# Shaping a nanobody against the chemotaxis phosphatase CheX

Our target is CheX from Hydrogenimonas thermophila, a phosphatase of bacterial chemotaxis. The site we are looking at is mostly helical, with a hydrophobic patch beside a run of acidic side chains.

Here is the target: MKDIIILSVKEYSDIYFSEDIEIVEKIEFEKCKCVKILLSGAKNFFLVLRVSDESLTKMSKKLFGIVNEDMKIDLIKEMLNIIAGNIQTKLNKGYELSLPILCDKCKVKNGLFFKNSILEIAVSIQKQ

And here is our starting binder, a nanobody of 112 residues: EVQLVESGGGLVQAGGSLRLSCVASGITLSRGFMAWYRQPPGNERDWVATITDGNTYYADSVKGRFTVSRDNAKNTLYLQMNSLEPEDTATYYCWDGKRPIWGQGTLVTVSS

Predicted complex (target, then binder):
């Protein structure tokens, strides 16, 4: 599972930013947005994505030249749709994806942390 | 393979209207970001408008004049451009938020 998540996040960063992304030991988020998506299949689980507010600001400016809170929400939901879709494909076991929904928690207990010049993100799994 | 094809550009008088179309093949456009960009002659590509699952967003220069929409049954993104100004003269491109590749675009020329 960890390797599939790593490959899926690296693929996202490469395609959309033409930049590799490195695994780091930990990120302390001052402000973030959190979204989760249900993968339904042999074992149901949530994939949880946390993105720093600074990263969403950089992404908004780079892509659209504006910064807007609704745009940041739309961006993190789209990021999760793409990363979860990559994971779904690599699992290749008939998993179905829900719609992404907001979550409240920026603290990450058990997750993978990724960082490059634009992105500071965390990806974790939660049991349903 | 994903392909996006822009059409509907042309020559129009200032104050006029045009409707641009972007037809997708190789994907279904029912979800996700779709956006319009434009490149004025001799200038860099600028963002124009974005549609998401629940929202639309516009550059300040086009607010109130342009409307982005999509027709999922036709797999098509639209840009309705009203009250056109000479400054709107550009090649217009659509983008699906997933590819770094741009199509040929559709040229809009607004004469005064």
């Amino acid at each position: 599972m960890k390797d599939i998540i790593i490959l899926s996040v690296k693929e996202y960063s490469d395609i959309y930013f033409s930049e590799d992304i490195e695994i780091v030991e930990k990120i302390e988020f001052e402000k973030c947005k959190c979204v989760k998506i249900l993968l339904s299949g042999a074992k149901n689980f949530f994939l949880v994505l946390r993105v720093s507010d600074e990263s969403l600001t950089k992404m908004s400016k780079k892509l659209f030249g504006i910064v807007n809170e609704d745009m940041k929400i739309d961006l993190i939901k789209e990021m999760l749709n793409i990363i979860a879709g990559n994971i779904q494909t690599k699992l290749n076991k008939g998993y179905e994806l829900s719609l992404p929904i907001l979550c409240d928690k920026c603290k990450v207990k058990n997750g993978l942390f990724f960082k490059n010049s634009i992105l500071e993100i965390a990806v974790s799994i939660q049991k349903q | 393979e994903v392909q996006l094809v822009e059409s509907g550009g042309g020559l129009v008088q200032a104050g006029g209207s045009l409707r641009l179309s972007c037809v997708a093949s190789g994907i279904t456009l029912s979800r996700g970001f779709m956006a319009w960009y434009r490149q004025p002659p001799g200038n860099e590509r600028d963002w124009v408008a974005t549609i998401t699952d629940g929202n639309t967003y516009y550059a300040d220069s086009v607010k109130g004049r342009f409307t982005v929409s999509r027709d999922n049954a036709k797999n098509t993104l639209y840009l309705q451009m009203n009250s056109l100004e000479p400054e709107d003269t550009a090649t217009y491109y659509c983008w699906d938020g997933k590819r770094p590749i741009w199509g040929q675009g559709t040229l809009v020329t607004v004469s005064s």

Numbering runs sequentially along each chain, with no antibody scheme. I will always mark target residues as belonging to CheX or the target; all others are the binder's.

At the start, Phe33 in CDR1 lies across CheX Phe64, Met71, Asp74, Leu75 and Glu78. In CDR2, Thr52, Asn55 and Tyr57 hydrogen-bond to CheX Asp74. The framework residues Tyr37 and Trp47 meet the target around its Leu63 and Phe64, and CDR3 reaches CheX Tyr16.

Every structure and every effect on binding here comes from computation, and none has been measured. Each variant is built on the best design so far and compared with it.

## G32S/F33G/R99P

According to the prediction, the G32S/F33G/R99P variant binds far worse than the starting design. It has no reliable placement on CheX. Gly32 and Arg99 only graze the target, whereas Phe33 covers the middle of the site. Losing that ring is the natural suspect, though the three changes cannot be separated.

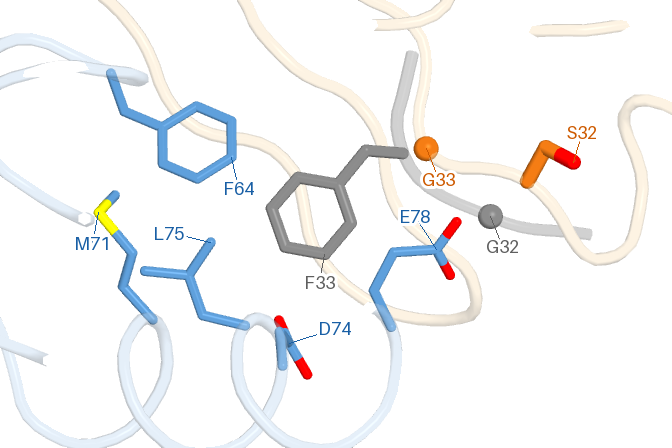
F33G and G32S beside CheX Phe64, Met71, Asp74, Leu75 and Glu78, with old side chains gray, new ones orange and target residues blue. Each close-up shows one of several predicted models, with close polar atoms joined by dashes; the description keeps to bonds found in a majority of the models.

## T50D

The T50D variant, weighed against the starting design, is predicted to bind far worse. Thr50 rests against CheX Phe64, and with aspartate there the model finds no convincing complex. Presumably it is costly to bury a carboxylate against an aromatic ring with nothing to balance the charge.

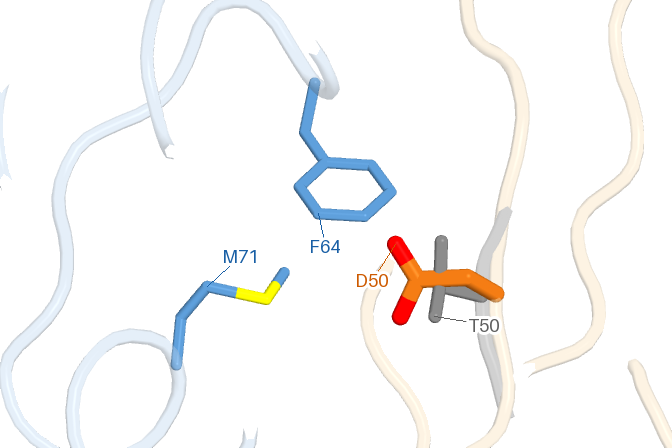
T50D laid onto the earlier design's pose, near CheX Phe64 and Met71.

## P100R

With P100R, predicted binding improves greatly. Pro100 only brushes CheX Ile15, while Arg100 lies against CheX Tyr16 and hydrogen-bonds to its backbone. Trp95 also gains contact with CheX Phe64. Arginine offers reach and hydrogen-bond donors that proline lacks, which probably helps secure CDR3. We carry this change forward.

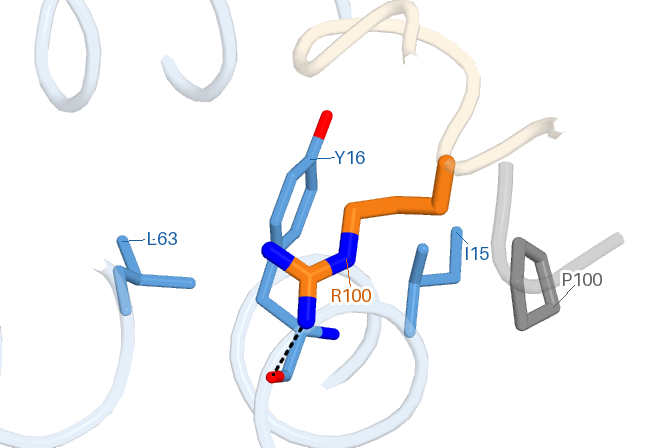
P100R near CheX Ile15, Tyr16 and Leu63, with the old binder laid onto the new pose.

## F33R/N55D/R100V

Following F33R/N55D/R100V, we expect the binder to hold much less tightly. Arg33 forms a salt bridge with CheX Asp74 but gives up the ring's contacts with CheX Leu75 and Glu78. Asp55 loses the hydrogen bond to CheX Asp74, plausibly through charge repulsion, and Val100 leaves CheX Tyr16 for CheX Ile82. The pose shifts, and Thr52 lets go too. One new salt bridge apparently cannot pay for all that.

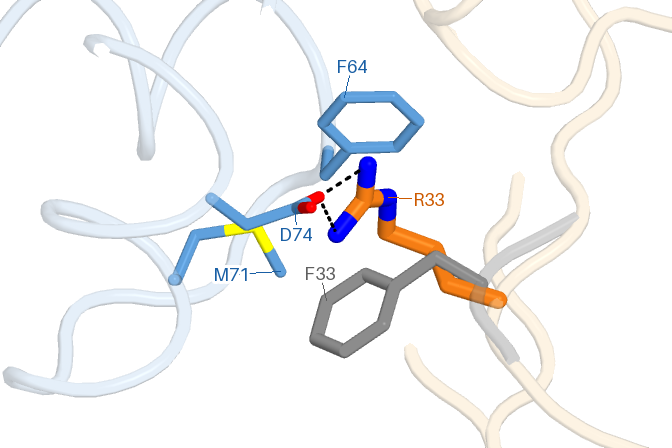
F33R near CheX Phe64, Met71 and Asp74, with the old binder laid onto the new pose.

## G97V

Modelled binding under G97V is severely impaired. Position 97 keeps its backbone hydrogen bond to CheX Tyr16, so look at the neighbours. Trp95 comes away from CheX Leu63 and Phe64, and Arg100 loses its hydrogen bond. A branched residue in place of flexible glycine may strain this version of the loop.

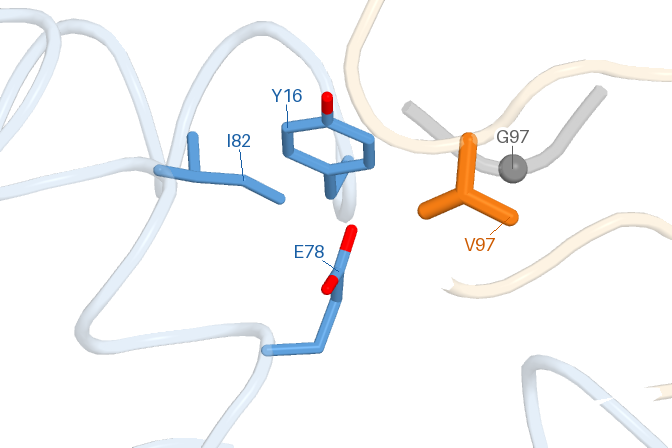
G97V with CheX Tyr16, Glu78 and Ile82.

## G32K/T50V/K98Y

The prediction has G32K/T50V/K98Y binding far worse than the best design so far. Lys32 stays at the fringe of CheX Glu78, Val50 keeps the contact with CheX Phe64, and Tyr98 settles against CheX Glu78 and Ile82, where lysine did little. Phe33 does lose CheX Met71, but these contacts hardly explain so large a drop.

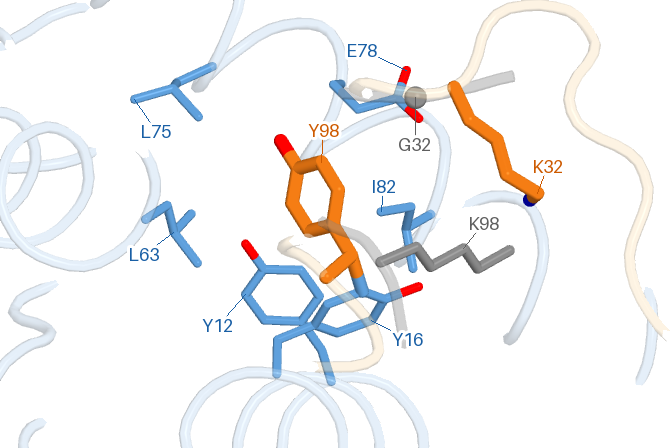
K98Y and G32K near CheX Tyr16, Glu78 and Ile82, with the old binder laid onto the new pose.

## G97V/K98Y/R100N

Set against the best design so far, G97V/K98Y/R100N is computed to bind better. Val97 retains the backbone bond to CheX Tyr16. Tyr98 makes backbone hydrogen bonds to CheX Tyr16 and Glu78 and lies against CheX Asn81 and Ile82. Asn100 trades arginine's hold on CheX Tyr16 for contact with CheX Ile15. Meanwhile Trp95 picks up CheX Tyr16, although it and Thr50 leave CheX Phe64.

Notice that G97V and K98Y have each appeared in a losing variant. Their success here suggests that these loop positions depend on one another. We keep all three changes.

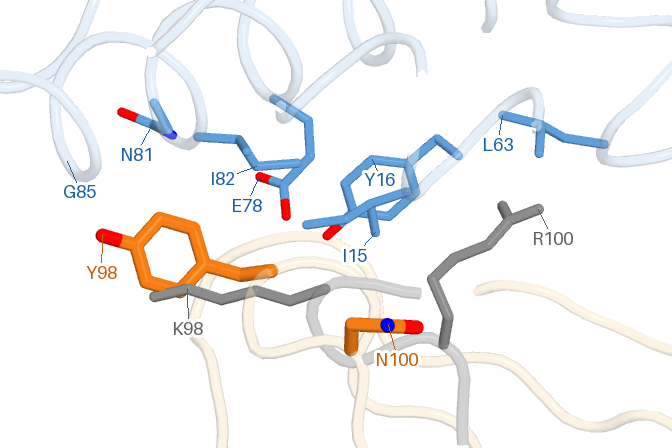
K98Y and R100N among CheX Ile15, Tyr16, Glu78, Asn81 and Ile82.

## Y57R

As for Y57R, predicted binding suffers badly, and no dependable pose emerges. Tyr57 fits against CheX Ile66, Asp70 and Met71, hydrogen-bonding to the backbone of the last two and to CheX Asp74. Arginine might seem suited to these acids, but its charge apparently cannot replace a flat ring tipped with a hydroxyl.

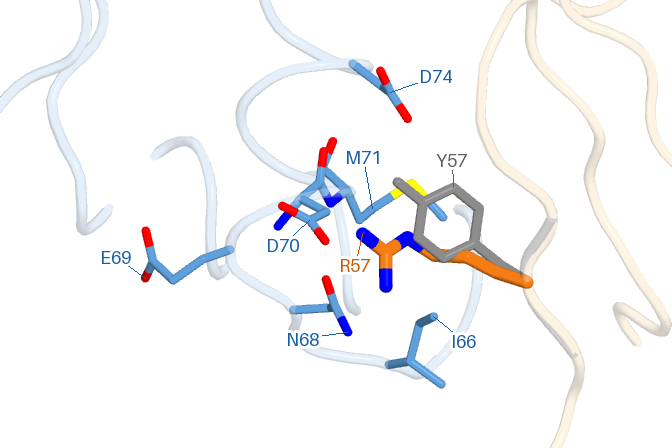
Y57R laid onto the earlier design's pose, near CheX Ile66, Asp70, Met71 and Asp74.

## G32Y/F33G/N55S

After G32Y/F33G/N55S, the binder is expected to bind far less tightly. The model cannot place it with any certainty. The changes remove the broad Phe33 contact and shorten Asn55, a partner of CheX Asp74. Both variants with Gly33 have now lost their pose, and adding a ring next door does not rescue this one.

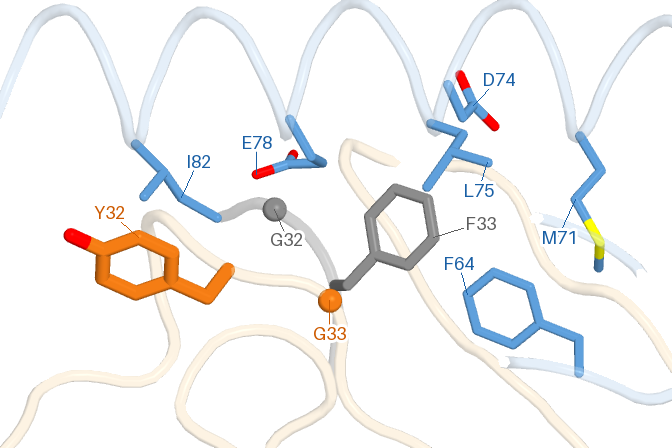
F33G and G32Y with CheX Phe64, Met71, Asp74, Leu75 and Glu78.

## N100V

Under N100V, computed binding is strongly impaired. Asn100 sits against CheX Ile15, which valine scarcely reaches. Other contacts rearrange: Thr50, Tyr57 and Val97 gain some, while Phe33 loses CheX Met71, Tyr57 loses CheX Ile66 and Trp95 loses CheX Tyr16. So a hydrophobic neighbour need not call for a hydrophobic side chain. Valine's branching may disturb the loop's shape.

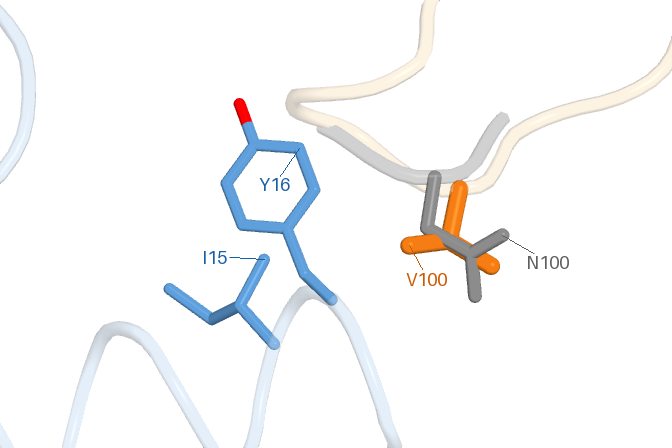
N100V near CheX Ile15 and Tyr16, with the old binder laid onto the new pose.

## T52N

According to the prediction, T52N binds worse than the best design so far. Both residues hydrogen-bond to CheX Asp74, but only threonine also nestles against it. That close fit seems to count alongside the bond itself.

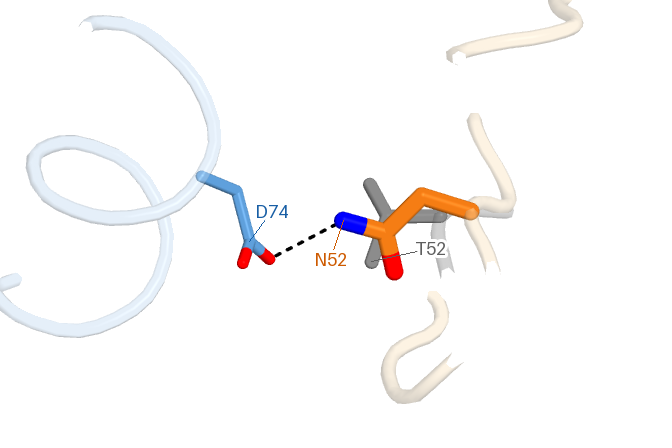
T52N beside CheX Asp74.

## G32P/N55R/Y57S

The G32P/N55R/Y57S variant is judged worse in the computed comparison. Pro32 remains marginal, and Arg55 replaces a hydrogen bond with salt bridges to CheX Asp70 and Asp74. Ser57, however, loses tyrosine's hydrogen bonds and most of its packing, and Phe33 slips off CheX Met71 and Leu75. Those losses probably outweigh the new charge pairing.

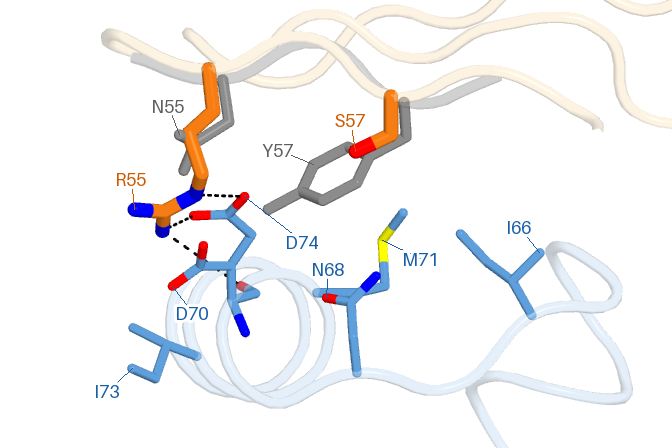
Y57S and N55R with CheX Ile66, Asp70, Met71 and Asp74.

## M34N/Y58V/R99Y

With M34N/Y58V/R99Y, modelled binding improves. Positions 34 and 58 make no lasting contact with the target before or after, and Tyr99 just skims CheX Tyr16, where arginine had no stable partner. Thr50 takes over contact with CheX Met71 from Phe33. The contacts do not explain the gain, which could be an indirect effect on loop shape. All three changes go forward.

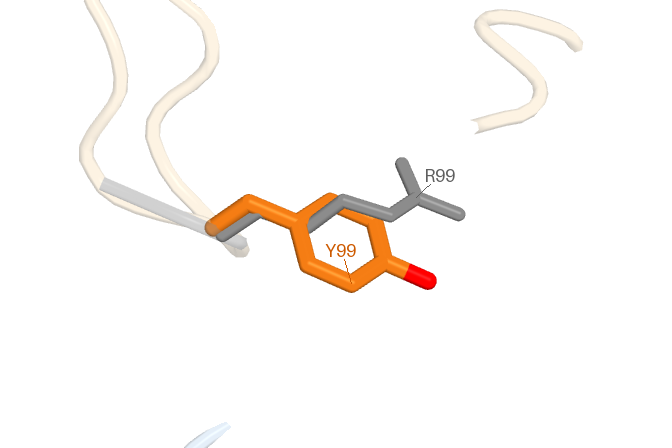
R99Y, with no target residue close enough to be drawn.

## F33I/Y57Q/Y98N

Following F33I/Y57Q/Y98N, we predict much weaker binding. Ile33 no longer reaches CheX Leu75. Gln57 still touches CheX Ile66 and Met71 but makes none of tyrosine's hydrogen bonds. Asn98 still bonds through its backbone, yet loses CheX Asn81 and Ile82. Three aromatic rings go at once, so we cannot apportion the cost.

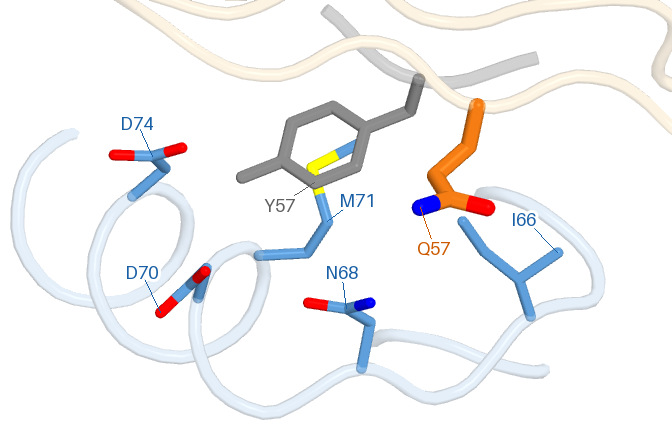
Y57Q with CheX Ile66, Asp70, Met71 and Asp74.

## T50P/T52I/Y57S

Predicted binding under T50P/T52I/Y57S is heavily impaired. Position 50 moves from CheX Met71 to CheX Phe64. Ile52 touches CheX Met71 and Asp74 but has no hydroxyl to donate a hydrogen bond, and Ser57 retains only CheX Ile66. Phe33 also parts from CheX Asp74. Stripping so many partners from that carboxylate is a likely cause.

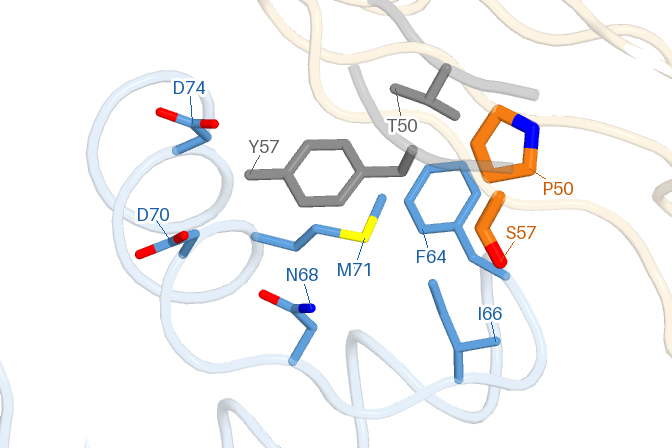
Y57S and T50P with CheX Phe64, Ile66, Met71 and Asp74.

## F33M/Y57H/W95A

By the prediction, F33M/Y57H/W95A binds far worse than the best design so far. Met33 misses CheX Phe64. His57 keeps a hydrogen bond to CheX Asp74 but loses those to the target's backbone, and Ala95 gives up tryptophan's contact with CheX Tyr16. The pose shifts, breaking the hydrogen bonds from Thr52, Val97 and Tyr98. Trp95 may help brace CDR3, though this variant does not isolate it.

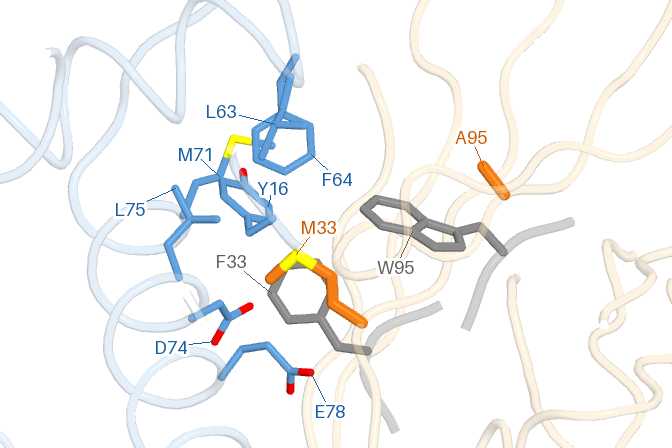
F33M and W95A with CheX Tyr16, Leu63, Phe64, Leu75 and Glu78.

## F33M/T50L/Y98R

Compared with the best design so far, F33M/T50L/Y98R is computed to bind about equally well. This time Met33 reaches all of phenylalanine's partners. Leu50 meets CheX Phe64 instead of CheX Met71, and Arg98 preserves tyrosine's contacts while adding a salt bridge to CheX Glu78. Long side chains seem able to stand in for these two rings. With no gain, we leave the changes behind.

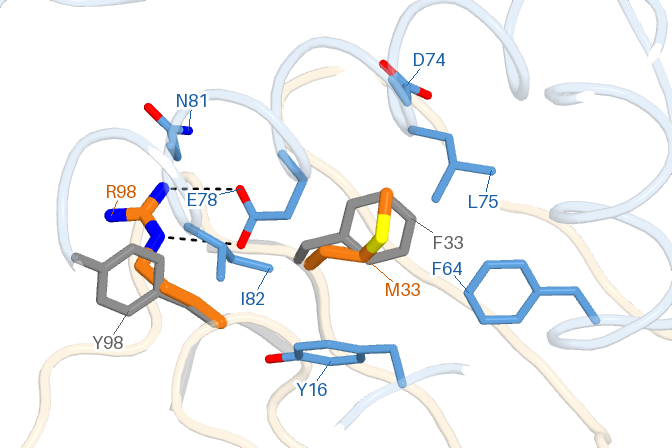
Y98R and F33M with CheX Tyr16, Phe64, Glu78, Asn81 and Ile82.

## N55R/V97G/N100S

As for N55R/V97G/N100S, predicted binding is essentially unaffected. Arg55 swaps the hydrogen bond to CheX Asp74 for a salt bridge and leans on CheX Asp70. Gly97 keeps the backbone bond, and Ser100 holds CheX Tyr16 but not CheX Ile15. Thr50 and Tyr98 each lose some packing. Gains and losses may cancel, and these changes are not kept.

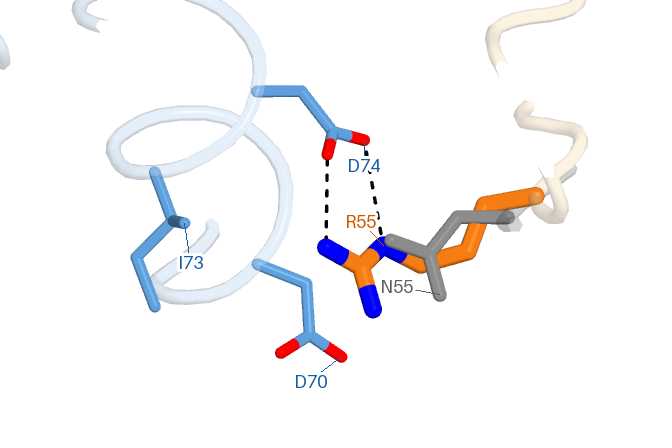
N55R beside CheX Asp70, Ile73 and Asp74.

## The final design and what CheX wants

The best design overall is the one reached with M34N/Y58V/R99Y. It differs from the start by M34N/Y58V/G97V/K98Y/R99Y/P100N, and it is predicted to bind far better, with a confidently modelled interface.

Here is its sequence: EVQLVESGGGLVQAGGSLRLSCVASGITLSRGFNAWYRQPPGNERDWVATITDGNTYVADSVKGRFTVSRDNAKNTLYLQMNSLEPEDTATYYCWDVYYNIWGQGTLVTVSS

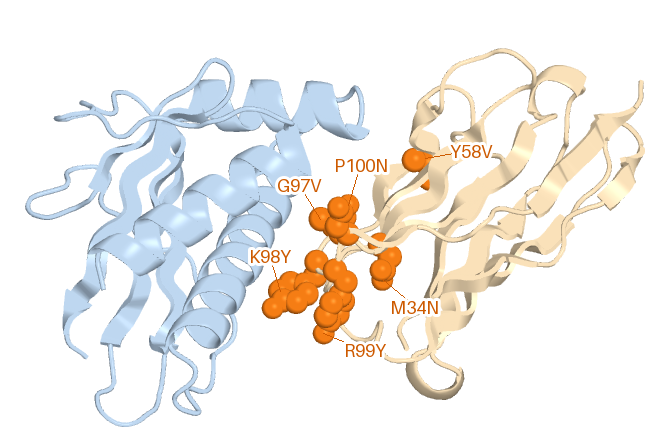
The whole final complex, with CheX pale blue, the binder pale orange and the side chains that differ from the start as orange spheres.

So what do the predictions favor? At the centre, they favor a large hydrophobic residue at position 33, spanning CheX Phe64 and Leu75. Phenylalanine does this, and methionine can in one combination. Tyr37 and Trp47 support that patch but are never varied.

Around CheX Asp74, they favor closely fitting hydrogen-bond donors: Thr52, Asn55 and especially Tyr57, since every variant replacing that tyrosine fares worse. Arginine at 55 is tolerated in one setting.

In CDR3, they favor backbone hydrogen bonds from positions 97 and 98 to CheX Tyr16, with Trp95 alongside and a long side chain at 98, tyrosine or arginine, reaching CheX Asn81 and Ile82. Position 100 does best with polar residues.

They argue against aspartate at 50, asparagine at 52, valine at 100 and, on the evidence of combined changes, glycine at 33. They give no support to trading snug packing for a salt bridge. And they favor judging CDR3 changes together, because a change that hurts alone can belong to a better loop.